Designing an antibody Fv against an XRE family transcriptional regulator

The binder covered the end of one target helix, the loop and helix that follow it, and a second loop leading toward an acidic tail. This surface belongs to an XRE family transcriptional regulator from Burkholderiales. All structures and outcomes here were computed, and none was tested experimentally.

Target: MTANTTLRNRFGARVRELRKAQTGLSQEAFADKCGFVRSYMGKIETGKANPSLDSIQTIADALGVPVKTLFEEDGAEGAPSVQD

Starting Fv: VH: QVQLQQSDAELVKPGASVKISCKASGYRFTNYMMHWAKQKPEQGLEWIGYIQTYNGKAKYNEKFKGKATLTADKSSSTAYMQLNSLTSEDSAVYFCKRPISRHWGQGTTLTVSS VL: DIQMTQSPASLSVSVGETVTITCRASENIKKGVAWYQQKQGKSPQLLVYAASSLEDGVPSRFSGSGSGTQYSLKINSLQSEDFGSYYCQHILYSPYTFGGGTRLEIK

Predicted structure:
Amino acid sequence: MTANTTLRNRFGARVRELRKAQTGLSQEAFADKCGFVRSYMGKIETGKANPSLDSIQTIADALGVPVKTLFEEDGAEGAPSVQD
Amino acid sequence: QVQLQQSDAELVKPGASVKISCKASGYRFTNYMMHWAKQKPEQGLEWIGYIQTYNGKAKYNEKFKGKATLTADKSSSTAYMQLNSLTSEDSAVYFCKRPISRHWGQGTTLTVSS
Amino acid sequence: DIQMTQSPASLSVSVGETVTITCRASENIKKGVAWYQQKQGKSPQLLVYAASSLEDGVPSRFSGSGSGTQYSLKINSLQSEDFGSYYCQHILYSPYTFGGGTRLEIK
Repeated sequence: MTANTTLRNRFGARVRELRKAQTGLSQEAFADKCGFVRSYMGKIETGKANPSLDSIQTIADALGVPVKTLFEEDGAEGAPSVQD
Repeated sequence: QVQLQQSDAELVKPGASVKISCKASGYRFTNYMMHWAKQKPEQGLEWIGYIQTYNGKAKYNEKFKGKATLTADKSSSTAYMQLNSLTSEDSAVYFCKRPISRHWGQGTTLTVSS
Repeated sequence: DIQMTQSPASLSVSVGETVTITCRASENIKKGVAWYQQKQGKSPQLLVYAASSLEDGVPSRFSGSGSGTQYSLKINSLQSEDFGSYYCQHILYSPYTFGGGTRLEIK
């Protein structure tokens, strides 16, 4: 329960951040752009939904970013990376 | 801090081409699109297009298809706009910008004179 | 293509007055509008996105509103630093066209 909630929360916050930065659209307008019901987008952004891989790809396409961007931070120096 | 540093002003003759650069720093270049806009003196802003920096895929305002070509170099975190077949109508200030943010390049003035 | 009709084209006002600038979209843009301020010789700066969301650091005397096809930027109690040009831009689908601009001048 807790581990799934942590990932959902991080993903939702990242989607919200990128929605603002990449599109400037409200949650409702962005949901429409993705073909999602507005309540589903709200649940995604608040970490209360478990989006499918297809939903994740749809969000990435609407944002104009690769899927991996939805799972990483824009940290400056020392951005977390297991590979580094 | 996000910075977008554009190349210097250009003075060119009609018929020439120019390539304007926009070097990004302070963020992961491939995580954001880069947009370009044109502003003529005493006139408003025109949206030229954007480029998805991670894959090089661009989308253009139809007005600028054939005039502008957008590219990106991930290794140098630099976006480019090439303008071809220049005429006096291309004389303007050109900006690069993050999609929706306060972070715009400082502008590059292009003067096309005979 | 979605067209943005911005009015007025120019406005002469005094410090302390309240100003309203409008943009009309040629079709419903679902609050997908941004507003920018541009000082002479400078790059535009974002004021408002999503019709009514204020960018961080923008004074609260600025506010955006509207829905559907009609949108407004309001400046309450105008300050001397507020003079310059203002632009709306629709941001829903490309091409992301700008309004024609409003030059705000000291009376």

HC and LC mark the binder's heavy and light chains, each numbered sequentially, and residues without a prefix are the target's. Each candidate was built from and compared with the best design so far, the incumbent.

Candidate 1. HC N31S replaced an asparagine hydrogen-bonded to T69 and D74, and HC Y54F a tyrosine resting on V65 and P66. The pair ranked better and was carried forward. The serine only grazed its neighbours, while the phenylalanine kept the ring's contacts. Shedding a hydroxyl may have suited that nonpolar patch, though either mutation could have been responsible.

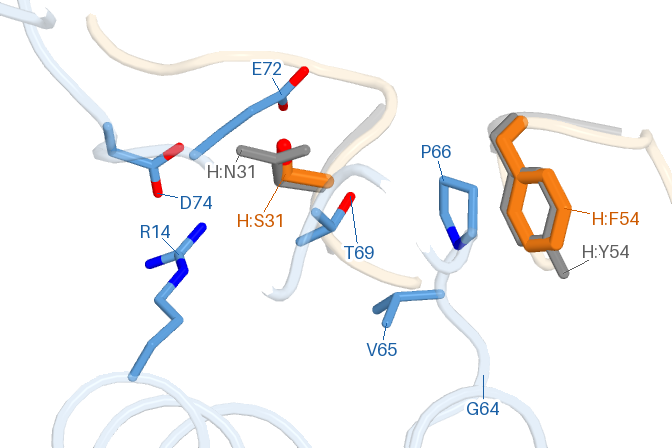
HC N31S and HC Y54F near T69, D74, V65 and P66, with old side chains gray, new ones orange and target residues blue. In every panel, a dashed line is a polar contact in that particular model; a bond that most other predictions lack is treated as absent in the text.

Candidate 2. HC R28T removed a salt bridge to E72, and HC M33I changed a residue touching Q22 and G64. In CDR-H3, HC P99G replaced a proline lying against Q22, and HC I100M an isoleucine contacting K20, A21, T23 and G24. The set was predicted to improve binding and became the incumbent. HC I33 added packing on Q22, HC M100 made backbone hydrogen bonds with A21 and Q22, and HC S101 made one with A21. Glycine may have let the loop settle against the helix end, where backbone groups commonly lack partners.

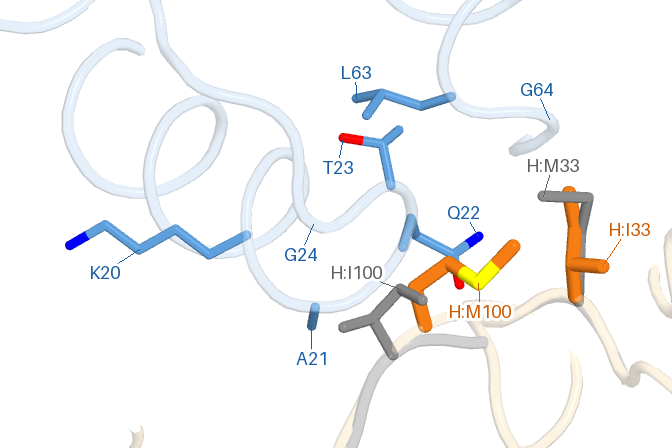
HC I100M and HC M33I beside A21, Q22, T23 and G64.

Candidate 3. HC G26D altered a glycine grazing E77, and HC F54A removed the ring from G64, V65 and P66. LC K30T replaced the salt-bridge partner of D32, and LC Y49D a tyrosine lying on G24. This candidate ranked far worse. None of the new residues held a steady contact, and the binder shifted, probably because it lost several anchors together.

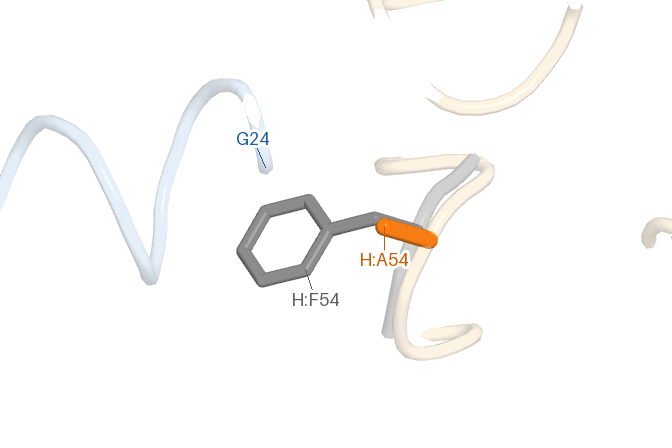
HC F54A, with the earlier binder overlaid on the candidate's pose and G24 drawn.

Candidate 4. HC S31R replaced a serine that by now hydrogen-bonded to T69, and LC Y49F trimmed the tyrosine on G24. The prediction was for severely impaired binding. LC F49 packed on K20 and G24, while HC R31 formed a salt bridge with E72 but lay close to the like-charged R14. Repulsion or bulk may explain why CDR-H3 lost backbone bonds to A21.

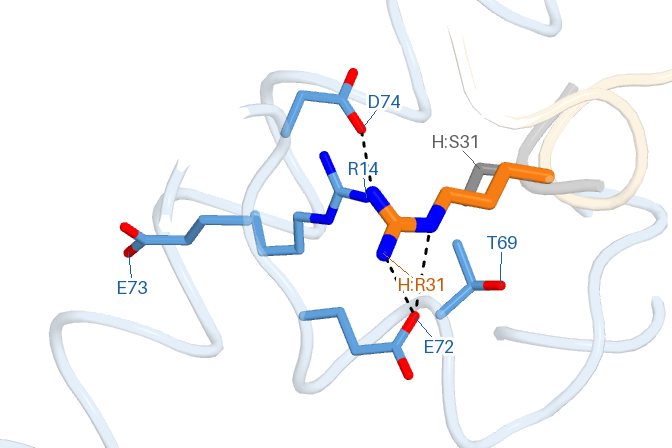
HC S31R among R14, T69, E72 and D74.

Candidate 5. HC T28R changed a threonine skimming D74 and G75, and HC I33N an isoleucine on Q22 and G64. HC F54Y altered the ring on the G64–P66 loop, and HC M100L the methionine on A21, Q22 and T23. Together they were predicted to be very damaging. HC R28 gained salt bridges with E72 and E77, but packing on G64 disappeared, as did the backbone bonds of CDR-H3. Charge pairs on the tail apparently could not replace that close fit.

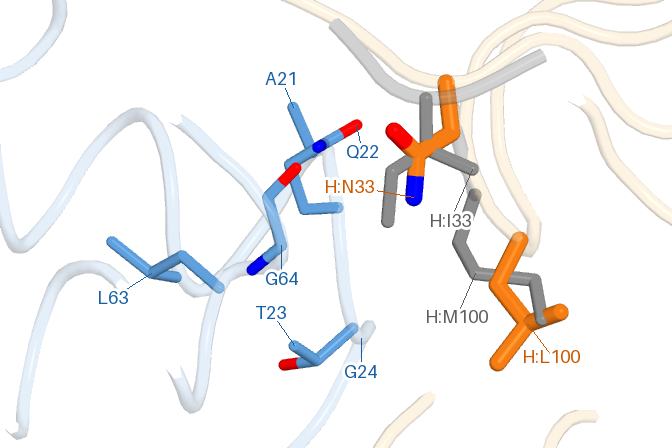
HC M100L and HC I33N near A21, Q22, T23 and G64.

Candidate 6. HC Y32F changed a tyrosine that packed on L18, Q22 and D74 and hydrogen-bonded to D74. Alongside it came HC F54Y on the G64–P66 loop, HC T30V at a slight contact with P66 and T69, and HC G99A at one with A21 and Q22. The result ranked much worse. HC F32 hardly reached the target, suggesting that the hydroxyl had held the ring in place. HC A99 pressed on Q22, and HC S101 let go of A21.

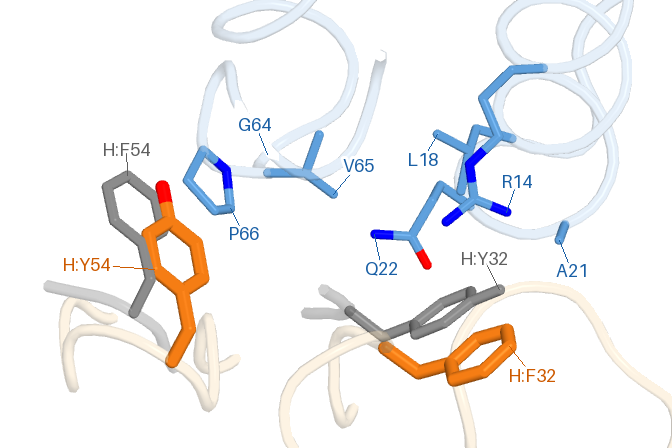
HC Y32F and HC F54Y with L18, Q22, V65 and P66.

Candidate 7. HC F54W enlarged the ring on the G64–P66 loop. LC L92I replaced a leucine that packed on L25 and hydrogen-bonded through its backbone to K33. Predicted binding was greatly impaired. Both new residues kept those contacts, but the pose shifted, separating HC Y32 from L18 and breaking the bond from HC I33 to Q22. The altered shapes may have fitted only by displacing their neighbours.

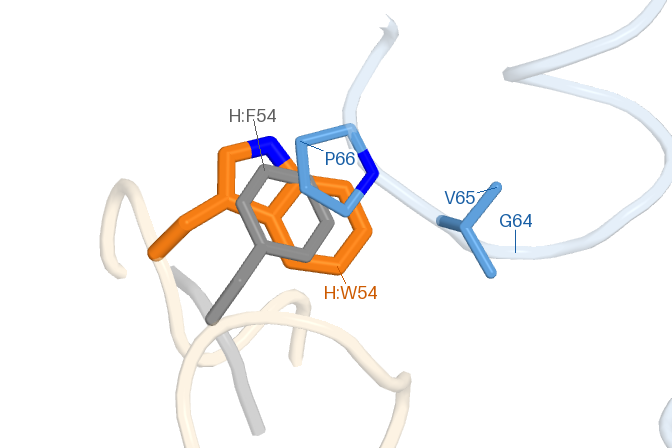
HC F54W beside G64, V65 and P66.

Candidate 8. HC F54W, at the same loop, was paired with LC Y93R, replacing a tyrosine that brushed D32. This pairing ranked far below the incumbent. No reliable binding arrangement emerged, leaving no contacts to explain the result.

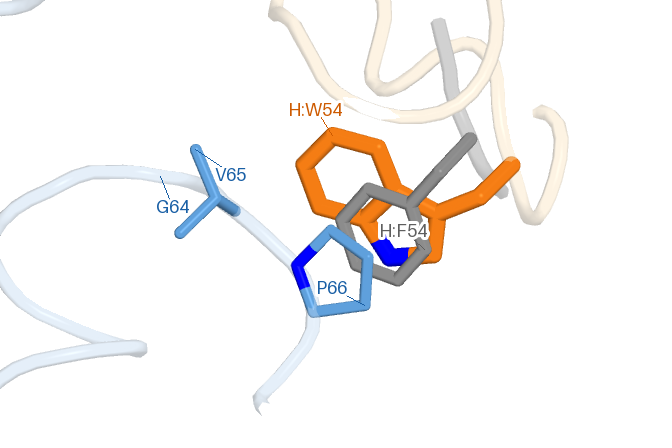
HC F54W with G64, V65 and P66.

Candidate 9. HC I33L and HC Q52L changed residues packed on G64, the former also on Q22. HC M100T and HC S101L changed those whose backbones bonded to A21. The combination was predicted to be highly damaging. The binder's placement became uncertain, perhaps because the fit at both the helix end and G64 was disturbed.

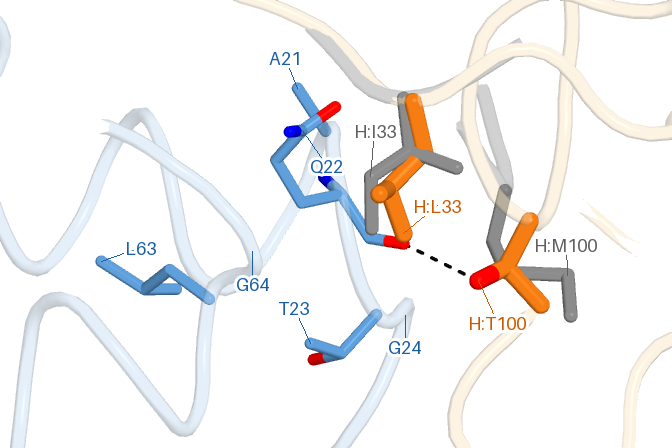
HC M100T and HC I33L near A21, Q22, T23 and G64.

Candidate 10. HC S31R replaced the partner of T69, and HC S101G a partner of A21. HC R98K and LC G32W changed residues in faint contact with A21 and L25, respectively. The candidate ranked far worse and had no dependable pose. Large side chains replacing small ones may have crowded the interface.

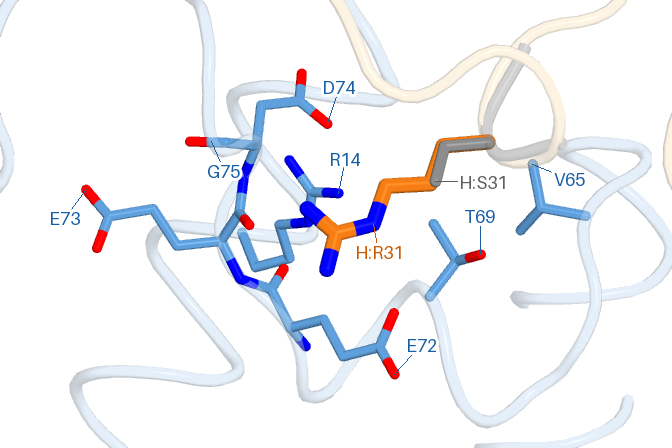
HC S31R overlaid on the earlier design's pose, near R14, T69 and E72.

Candidate 11. HC S31D changed the serine bonded to T69, and LC Y96E a tyrosine grazing K33. These mutations were predicted to be tolerated, ranking about level with the incumbent, which was kept. LC E96 made no steady contact. HC D31 preserved the T69 bond and gained a salt bridge with R14, but nearby E72 and D74 may have offset that attraction.

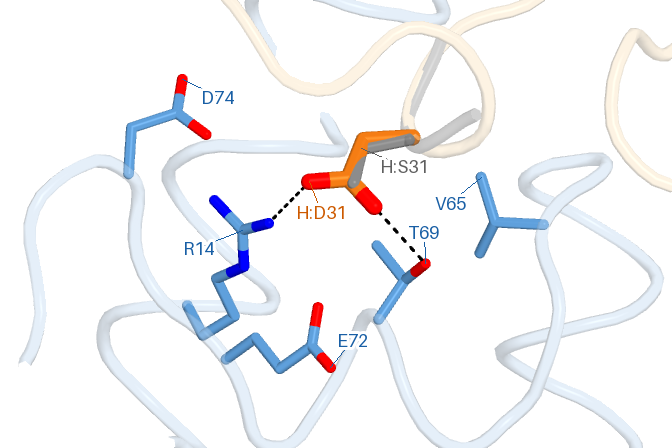
HC S31D among R14, T69, E72 and D74.

Candidate 12. HC F54M replaced the ring on the G64–P66 loop, and LC I91T an isoleucine on G24 and L25. HC G26F changed the glycine near E77, and HC Y27N a residue without steady target contact. They were predicted to impair binding heavily. No trustworthy pose was found, possibly because nonpolar packing suffered in both chains.

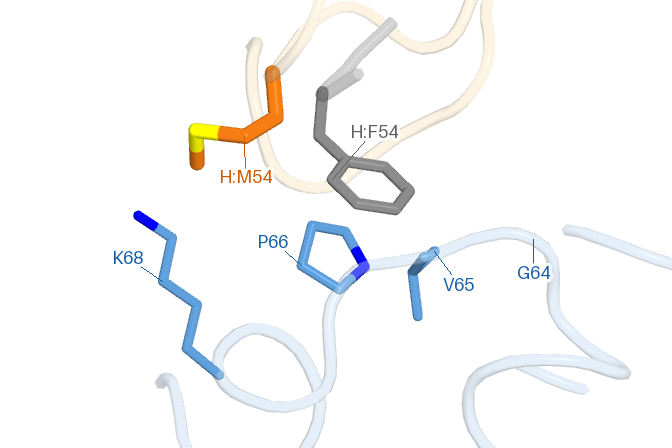
HC F54M near G64, V65 and P66.

Candidate 13. HC G99A and HC M100F enlarged the residues facing A21 and Q22. HC F54Y added a hydroxyl over the G64–P66 loop, and LC Y93E changed the tyrosine brushing D32. The ranking was again much worse. HC F100 lost its hold on Q22, HC Y54 lost G64, and LC L92 parted from L25 and K33. Extra bulk in CDR-H3 may have unseated the binder.

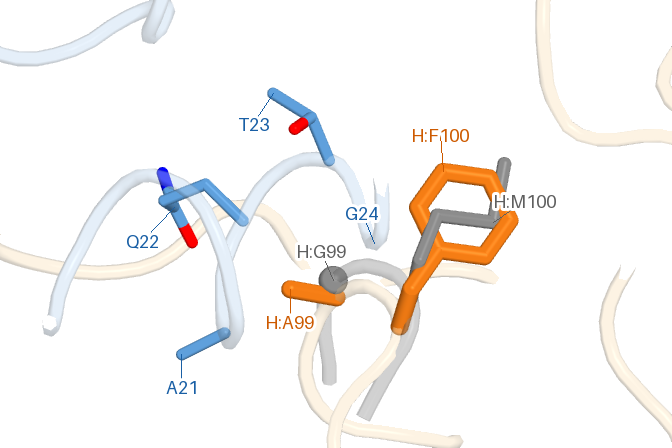
HC M100F and HC G99A beside A21, Q22 and T23.

Candidate 14. HC F54L replaced the ring on the G64–P66 loop, and LC L92D the leucine contacting L25 and K33. This candidate ranked well below the incumbent. HC L54 reached only P66, LC D92 scarcely met L25, and neighbouring packing on G64 and L25 was lost. Leucine probably covered too little of the loop, and a carboxylate is a poor partner for L25.

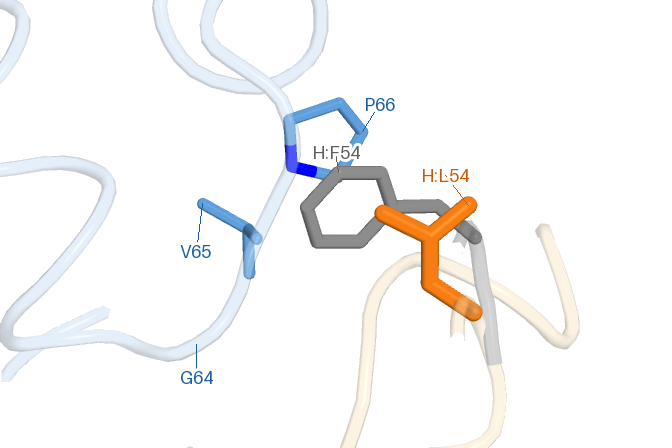
HC F54L with G64, V65 and P66.

Candidate 15. HC F54D put a charge in place of the same ring, and LC L92V shortened the leucine on L25. The pair was predicted to be severely damaging, and no credible pose emerged. The cost of burying aspartate against a nonpolar patch is a plausible cause.

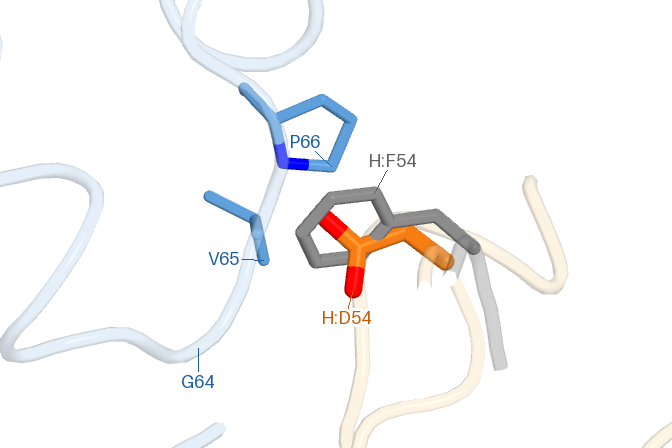
HC F54D overlaid on the earlier design's pose, near G64, V65 and P66.

Candidate 2 was the best overall, ranking far better than the start, with a confidently predicted interface. It carried HC R28T, N31S, M33I, Y54F, P99G and I100M.

Final Fv: VH: QVQLQQSDAELVKPGASVKISCKASGYTFTSYIMHWAKQKPEQGLEWIGYIQTFNGKAKYNEKFKGKATLTADKSSSTAYMQLNSLTSEDSAVYFCKRGMSRHWGQGTTLTVSS VL: DIQMTQSPASLSVSVGETVTITCRASENIKKGVAWYQQKQGKSPQLLVYAASSLEDGVPSRFSGSGSGTQYSLKINSLQSEDFGSYYCQHILYSPYTFGGGTRLEIK

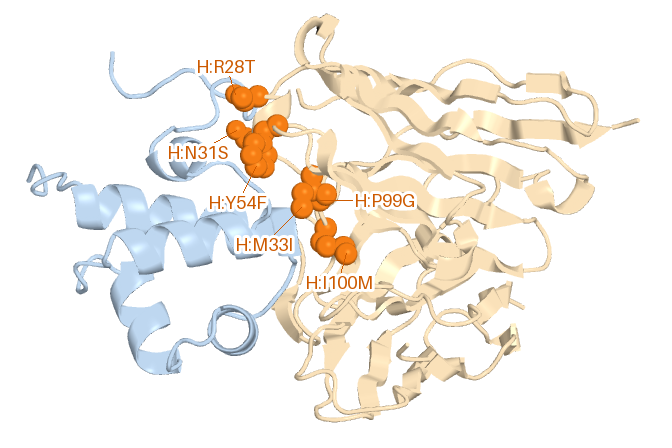
The final complex, with the target pale blue, the binder pale orange and side chains that differ from the start as orange spheres.

No mutation was tested alone, so the preferences of single positions remain inferences. The predictions favored a CDR-H3 of HC G99, M100 and S101, with the latter two bonding through their backbones at the helix end around A21 and Q22. They favored phenylalanine at HC 54 over G64, V65 and P66, supported by HC I33 and Q52, and tyrosine at HC 32 between L18 and D74. At HC 31, a short polar side chain able to bond to T69 sufficed.

On the light chain, the favored design had nonpolar LC I91 and L92 on L25, LC Y49 and the LC A50 backbone on G24, and positive LC K30 opposite D32. The predictions argued against bulk or positive charge near R14, charges on the nonpolar patches, and trading close backbone fit for salt bridges to the acidic tail.